User: The target is the exodeoxyribonuclease 7 small subunit from Chlamydia felis.

Target sequence: MEEIPFENAMERLEEIVDLMNQPSTSLDSSLKLYEEADALMRICESRIRKAEDRVRELSERRNETLLSEEESFAH

Starting minibinder: MSELEKVIAEIKKLPGNEAALEFAEEVKEAQEKSAGDPEHAEEIARAAVEILKLRRDSLRLKDEMHQILEKFLGIKKGGLNQ

Modelled complex:
Amino acid sequence: MEEIPFENAMERLEEIVDLMNQPSTSLDSSLKLYEEADALMRICESRIRKAEDRVRELSERRNETLLSEEESFAH
Amino acid sequence: MSELEKVIAEIKKLPGNEAALEFAEEVKEAQEKSAGDPEHAEEIARAAVEILKLRRDSLRLKDEMHQILEKFLGIKKGGLNQ
């Protein structure tokens, strides 16, 4: 099973909230939905943290300007 | 007025926003350090806006779920009566 894109996790979380809001949803169902949402939220938090780390790496990579400017004027 | 400023303003209205605001401050500092490289600064801003939008949406959903559960479980807010 392939890993779910982050967008799909957020869509599922919104769906869970809608289901928990339905008056026909039992307490048992609400608790199960909450458990699923909690797991999805941990996945989202982990993905968000990884994305933040990539931005931090991006900003710290002042560009290894290893321009070998050894354009010698040999000719 | 920028997208970055708009999403930060939205996050400031949400509970549990400390980590998101901390990241936003790091982004502002990184942009200042990249002022001499506008392409790099823009790349940082684009990536940061996407991340902050995800944090905003996640915070909203978490807050809504907590409110629903408080009602189901009968958990009171510090003993407050309705």
């Amino acid at each position: 099973m392939e890993e779910i894109p982050f967008e799909n996790a957020m869509e599922r979380l919104e769906e869970i909230v809608d289901l928990m809001n339905q008056p026909s949803t039992s307490l048992d169902s609400s608790l199960k939905l909450y458990e699923e949402a909690d797991a999805l939220m941990r996945i989202c938090e982990s993905r968000i943290r990884k994305a933040e780390d990539r931005v931090r790496e991006l900003s710290e990579r002042r560009n290894e300007t290893l321009l070998s400017e050894e354009e010698s004027f040999a000719h | 007025m920028s997208e970055l400023e708009k999403v930060i303003a939205e996050i400031k209205k949400l509970p549990g926003n400390e980590a998101a605001l901390e990241f936003a401050e790091e982004v502002k500092e990184a942009q200042e350090k990249s002022a001499g490289d506008p392409e790099h600064a823009e790349e940082i801003a684009r990536a940061a806006v996407e991340i902050l939008k995800l944090r905003r949406d996640s915070l909203r959903l978490k807050d809504e779920m907590h409110q629903i559960l408080e009602k189901f479980l009968g958990i009171k807010k510090g003993g407050l009566n309705q």

All structures and binding outcomes here are computed from models of the two proteins together, not measured.

What happens in the first trial, which puts F23A, F72L and L73K into the binder?

Expert: This variant scores below the starting design, which remains the reference. Binder Phe23, on helix 2, lies against target Glu52 and Val55, whereas alanine only grazes Glu52. On helix 3, binder Phe72 rests on target Leu27 and Ser30, which leucine hardly reaches, and Lys73 gives up a faint contact with target Leu31. New contacts form with target Arg62, but apparently do not compensate. Lost aromatic packing is a plausible cause, though the substitutions cannot be judged separately here.

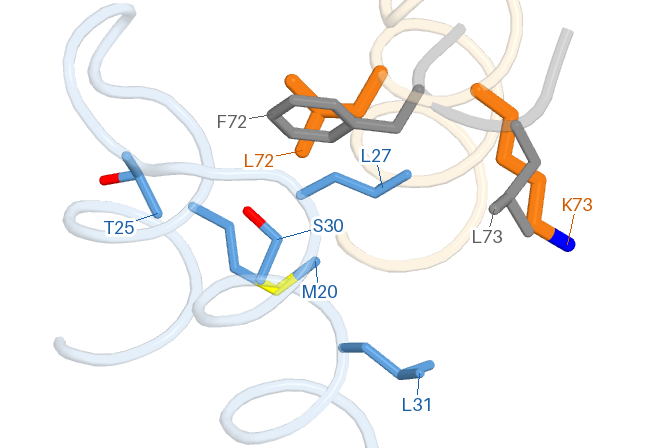
F72L and L73K near target Met20, Leu27, Ser30 and Leu31, with old side chains in gray, new ones in orange and target residues in blue. Dashes in these pictures mark polar contacts in a single prediction; only those that persist from model to model count as bonds in the text.

User: What does M65I do?

Expert: The modelled interface improves slightly, and M65I enters the reference. Binder Met65, on helix 3, touches target Val17, Ala37 and Met41. Isoleucine keeps Val17 and Ala37 and exchanges Met41 for target Met20 and Tyr34, while binder Leu69 loses contact with Met20. The stiffer, branched side chain may fit this hydrophobic patch a little more snugly.

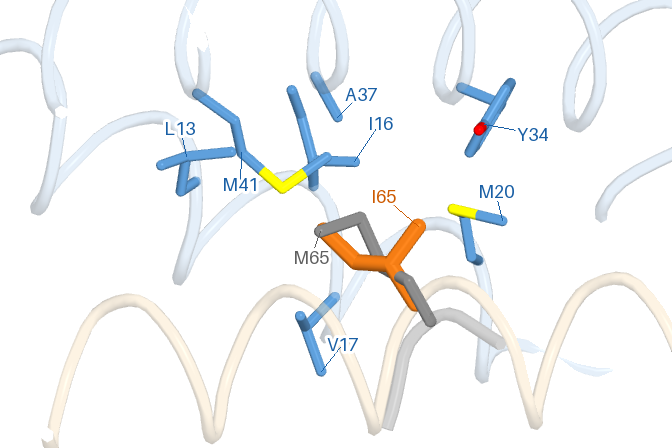
M65I among target Val17, Met20, Tyr34, Ala37 and Met41.

User: How does F23Q fare?

Expert: It scores far below the reference. Glutamine still meets target Glu52 but misses Val55, and the salt bridge from binder Glu26 to target Arg56 disappears, along with some packing on target Leu58 and Arg62. The phenyl ring probably braces helix 2 against the target by covering nonpolar surface, a job for which a polar amide is poorly suited.

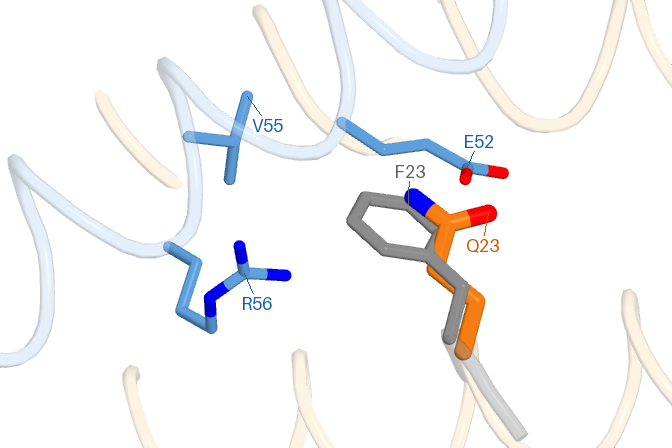
F23Q beside target Glu52, Val55 and Arg56.

User: And I51N, on helix 3?

Expert: The predicted effect is neutral, so the reference keeps Ile51. That isoleucine contacts target Ala51, Glu52 and Val55. Asparagine lets go of Val55 but adds a hydrogen bond to the backbone of target Ile48, which may offset the lost hydrophobic contact.

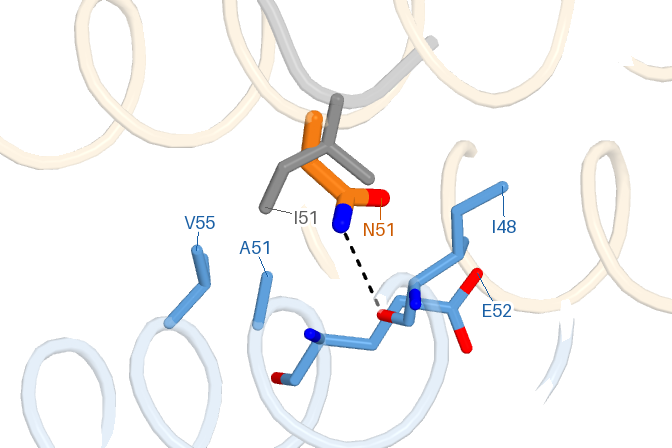
I51N with target Ile48, Ala51, Glu52 and Val55.

User: What comes of E64Y?

Expert: The modelled interface deteriorates, and the substitution is dropped. Like Glu64 before it, the tyrosine on helix 3 leans on target Val17, and it adds a hydrogen bond to target Asn21. Its neighbours lose out, however: binder Ile65 parts from target Met20, and binder His66 loses its hydrogen bond and packing with target Tyr34. Accommodating the ring may cost more than the new bond returns.

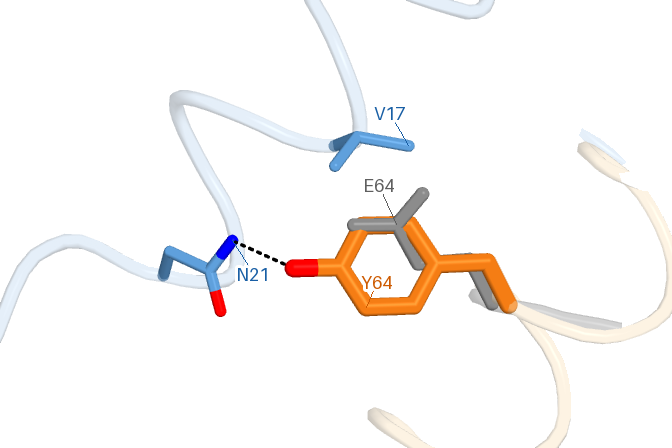
E64Y next to target Val17 and Asn21.

User: What about H40E?

Expert: It scores about level with the reference, which is unchanged. Binder His40, early in helix 3, sits against target Leu58 and Arg62, and glutamate retains only Arg62. An acid beside arginine looks attractive, but no salt bridge appears, and binder Glu43 and Ile44 lose contact with target Leu58 and Ser59, respectively. The contacts do not explain why these losses are tolerated.

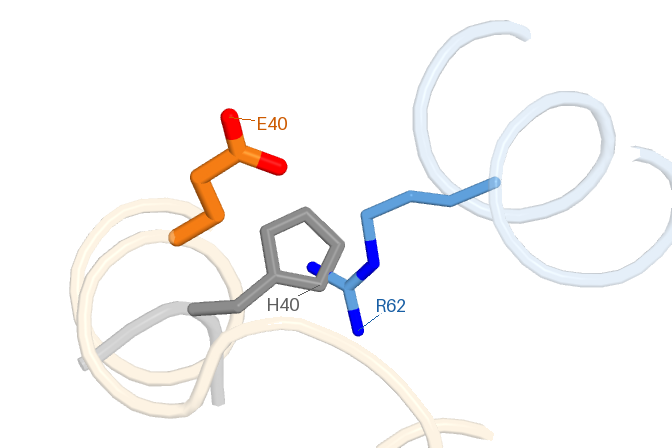
H40E near target Arg62, with the old binder laid onto the new pose.

User: What is the result of F23K?

Expert: The predicted effect is strongly negative, and Phe23 stays. With lysine, the binder cannot be placed reliably on the target, so there are no new contacts to interpret. A positive charge might seem a good partner for target Glu52, but this result and F23Q both suggest that what counts is the ring's broad nonpolar contact with Glu52 and Val55.

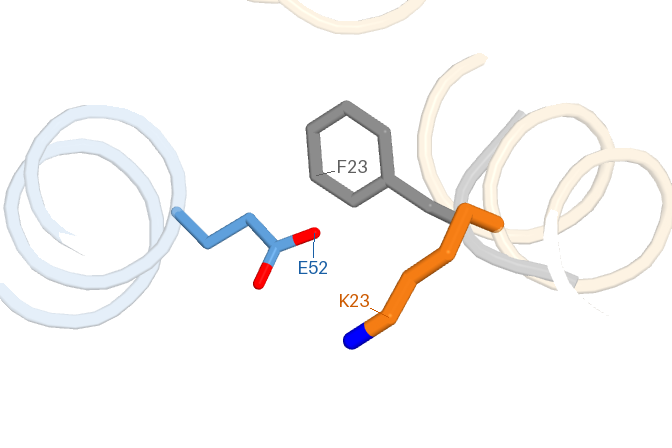
F23K near target Glu52, with the old binder superimposed on the new pose.

User: How does R55Y compare?

Expert: The modelled interface holds steady, and the reference retains Arg55. This helix 3 arginine forms salt bridges with target Glu45 and Glu52 and lies along target Ile48. Tyrosine keeps Ile48 and both touches and hydrogen bonds to Glu52, while binder Lys62 takes over the bridge to Glu45. The arginine's charge seems replaceable, perhaps because of that compensation.

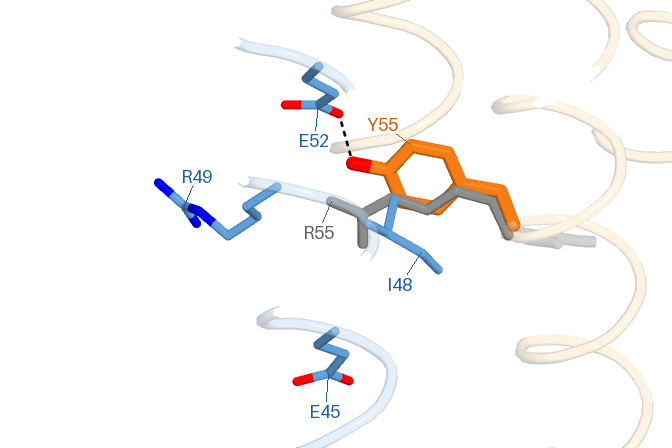
R55Y amid target Glu45, Ile48, Arg49 and Glu52.

User: What does K33Y do on helix 2?

Expert: The predicted effect is negligible, and it is not carried forward. Binder Lys33 only brushes target Arg62. Tyr33 hydrogen bonds to that arginine, but through its backbone, so the bond does not use the ring. Binder His40 gains contact with target Ser59, while binder Ile65 and His66 lose target Met20 and Tyr34, respectively. These gains and losses may cancel.

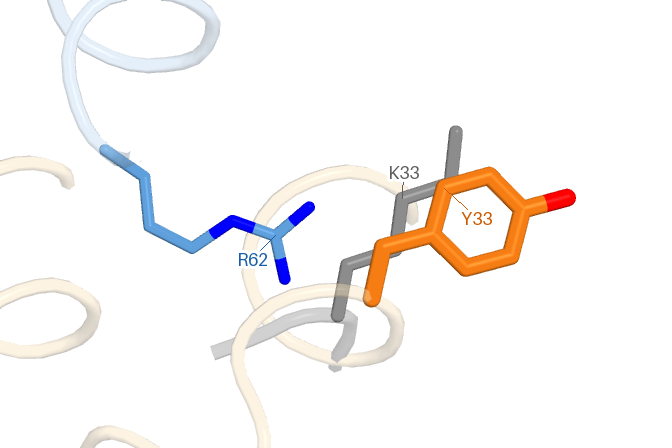
K33Y beside target Arg62.

User: And L54M?

Expert: This one scores above the reference and replaces it, so the design now carries M65I and L54M. Both leucine and methionine reach from helix 3 to target Phe6 and Ile48. Since the partners are the same, the contacts alone do not explain the gain. Possibly the longer, unbranched methionine settles more closely against these hydrophobic side chains.

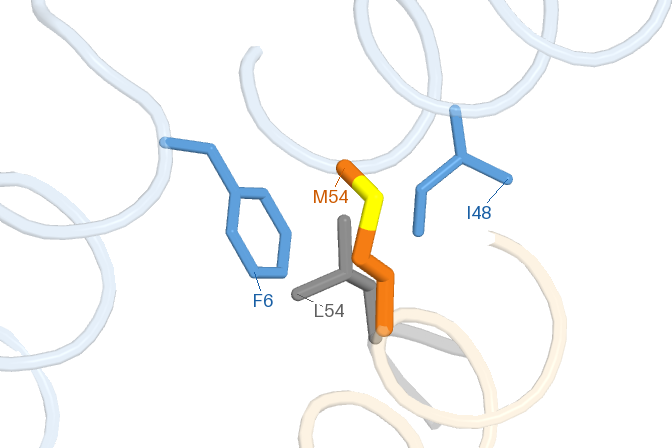
L54M with target Phe6 and Ile48.

User: What happens with R55H, L73Y and K77V together?

Expert: The combination scores about the same as the reference and is not kept. Binder His55 retains target Ile48 and hydrogen bonds to target Glu52, giving up arginine's salt bridges but also its proximity to the like-charged target Arg49. Binder Leu73 and Lys77 have no lasting contacts. In their place, Tyr73 lies on target Leu27 and Ser30, hydrogen bonding to Ser30 and the Thr25 backbone, and Val77, in the loop after helix 3, meets target Tyr34. Binder Phe72 loses Ser30. New contacts evidently need not yield a net gain.

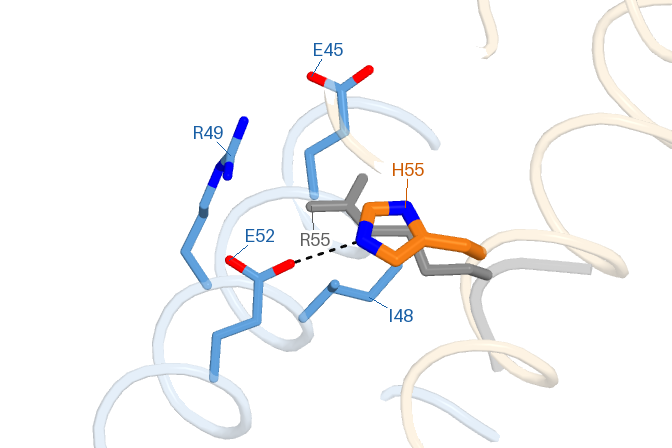
R55H near target Glu45, Ile48, Arg49 and Glu52.

User: How about H40W, I51W and I68L?

Expert: The modelled interface deteriorates sharply, and none is retained. Binder Trp40 keeps target Arg62 and trades Leu58 for Ser59. Binder Leu68 has the same partners as isoleucine, target Val17, Met20 and Asn21. Binder Trp51, despite its size, touches only target Ala51, losing Glu52 and Val55. An indole may be too bulky to fit there, although this trial does not isolate it.

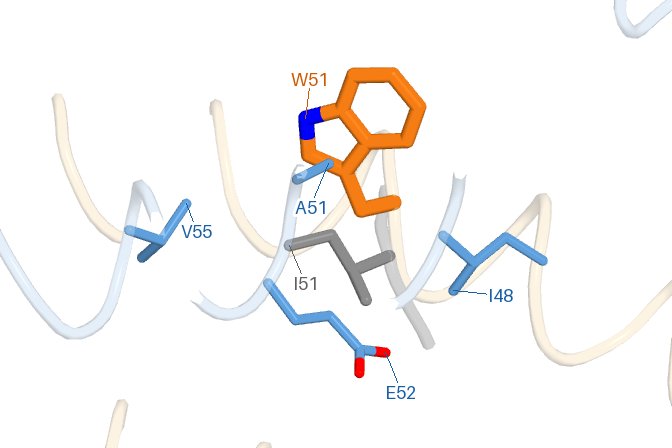
I51W alongside target Ile48, Ala51, Glu52 and Val55.

User: What do D37V, A47F and I51F give?

Expert: A large negative predicted effect, leaving the reference as it is. In the reference, binder Asp37 sits in a loop without a stable target partner, while binder Ala47 skims target Val55 and Ile51 rests against it. The variant has no trustworthy bound arrangement. Phenyl rings a helical turn apart could crowd the target helix, in keeping with the trial containing I51W, but the loop substitution may also contribute.

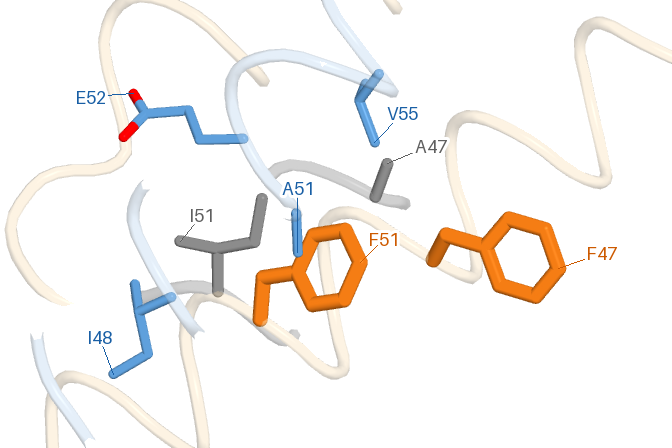
I51F and A47F with target Ile48, Ala51, Glu52 and Val55.

User: What does H40E do now that the reference has Met54?

Expert: Here it scores below the reference, so His40 stays. Glutamate again keeps target Arg62 and loses Leu58, and binder Phe23 again picks up target Arg56. The contacts do not show why a previously neutral substitution now costs something. Histidine's contact with Leu58 may be useful, but its value seems to depend on the rest of the design.

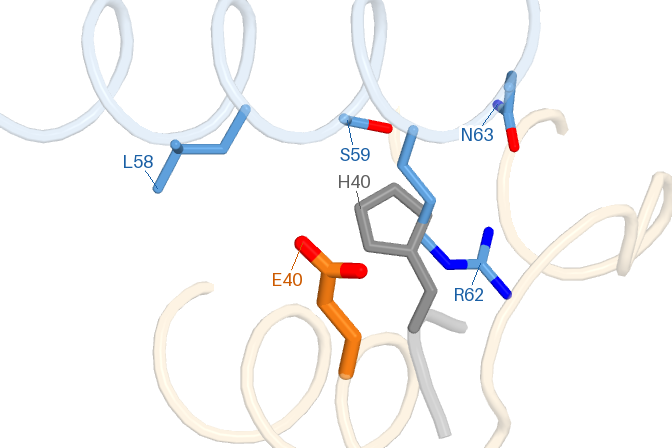
H40E among target Leu58, Ser59, Arg62 and Asn63.

User: And R55H by itself?

Expert: The predicted effect is essentially nil, and Arg55 remains. Histidine preserves the contact with target Ile48, with a hydrogen bond to target Glu52 in place of the bridges to Glu45 and Glu52. Relief from repulsion by target Arg49 may balance that loss. Arginine, tyrosine and histidine all touch Ile48 and offer Glu52 a polar partner, which may be all this position needs.

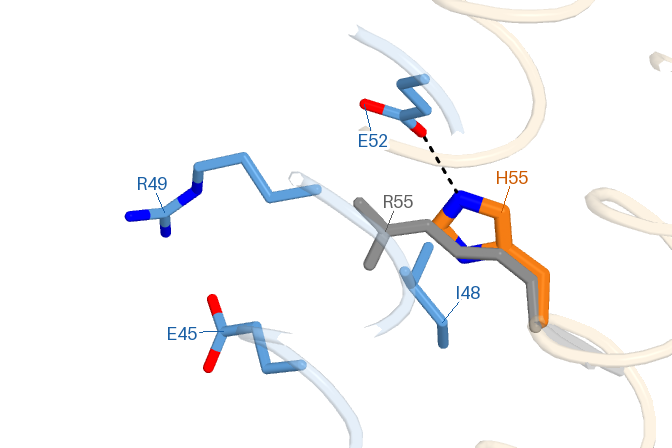
R55H facing target Glu45, Ile48, Arg49 and Glu52.

User: What follows from I51V, L73Y and K77V?

Expert: The modelled interface improves, and all three join the reference. Binder Val51 stays against target Ala51 and Glu52 but no longer reaches Val55. Binder Tyr73, unlike leucine, again covers target Leu27 and Ser30 and hydrogen bonds to Ser30 and the Thr25 backbone. Binder Val77 has no persistent partner this time. Nearby, binder Leu69 regains target Met20 and Phe72 loses target Ser30.

Tyrosine's ring and hydroxyl plausibly suit this partly polar region around the target's loop, and valine may ease the fit between the helices. Neither can take sole credit, particularly as L73Y and K77V bring no gain alongside R55H.

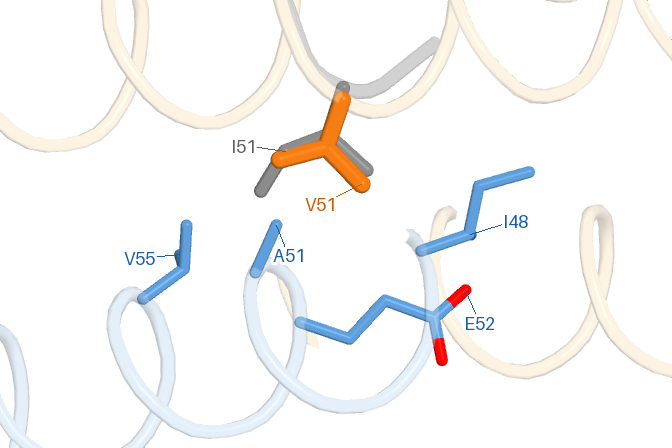
I51V next to target Ile48, Ala51, Glu52 and Val55.

User: How do H40E, M54E and I68N fare?

Expert: Their predicted effect is negative, and the reference stands. Binder Glu40 makes only glancing contact with target Leu58 and Arg61. Binder Glu54 still meets target Phe6 and Ile48, but places a charge against nonpolar side chains. Binder Asn68 keeps target Met20 and hydrogen bonds to Asn21 while losing Val17. Stripping water from polar groups at hydrophobic sites is probably costly, though H40E can be unfavorable alone and the blame cannot be divided.

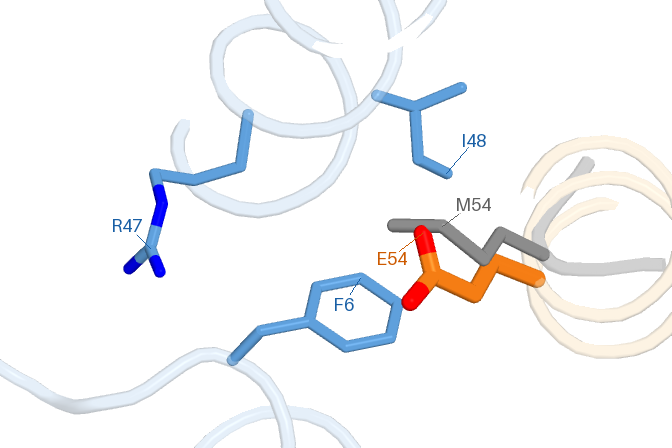
M54E beside target Phe6, Arg47 and Ile48.

User: Which design is best overall, and what does this target want from a binder?

Expert: The best carries I51V, L54M, M65I, L73Y and K77V. It scores far above the starting design, and its interface is predicted with confidence.

Final sequence: MSELEKVIAEIKKLPGNEAALEFAEEVKEAQEKSAGDPEHAEEIARAAVEVLKMRRDSLRLKDEIHQILEKFYGIKVGGLNQ

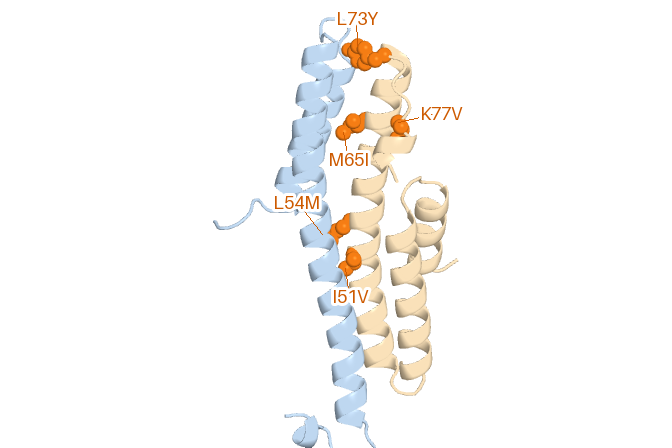
The whole final complex, with the target in pale blue, the binder in pale orange and side chains that differ from the start as orange spheres.

The predictions favor a long, mostly hydrophobic face on binder helix 3. Methionine at 54 suits target Phe6 and Ile48, and isoleucine at 65 is slightly preferred against target Val17, Met20 and Tyr34. Binder Leu61, Ile68 and Leu69 fill out that face. On helix 2, the predictions strongly favor Phe23 against target Glu52 and Val55, with binder Glu26 bridging to target Arg56 nearby.

A compact valine at binder position 51 and a hydrogen-bonding tyrosine at 73 are favored as a set with Val77. Binder position 55 is more permissive, accepting side chains that combine packing on target Ile48 with a polar contact to Glu52, while histidine is the safer choice at binder position 40.

The predictions argue against polar or charged replacements for binder Phe23 and against tyrosine at 64. Less certainly, because the evidence comes from combined substitutions, they also disfavor large aromatics at binder positions 47 and 51 and polar side chains at 54 and 68.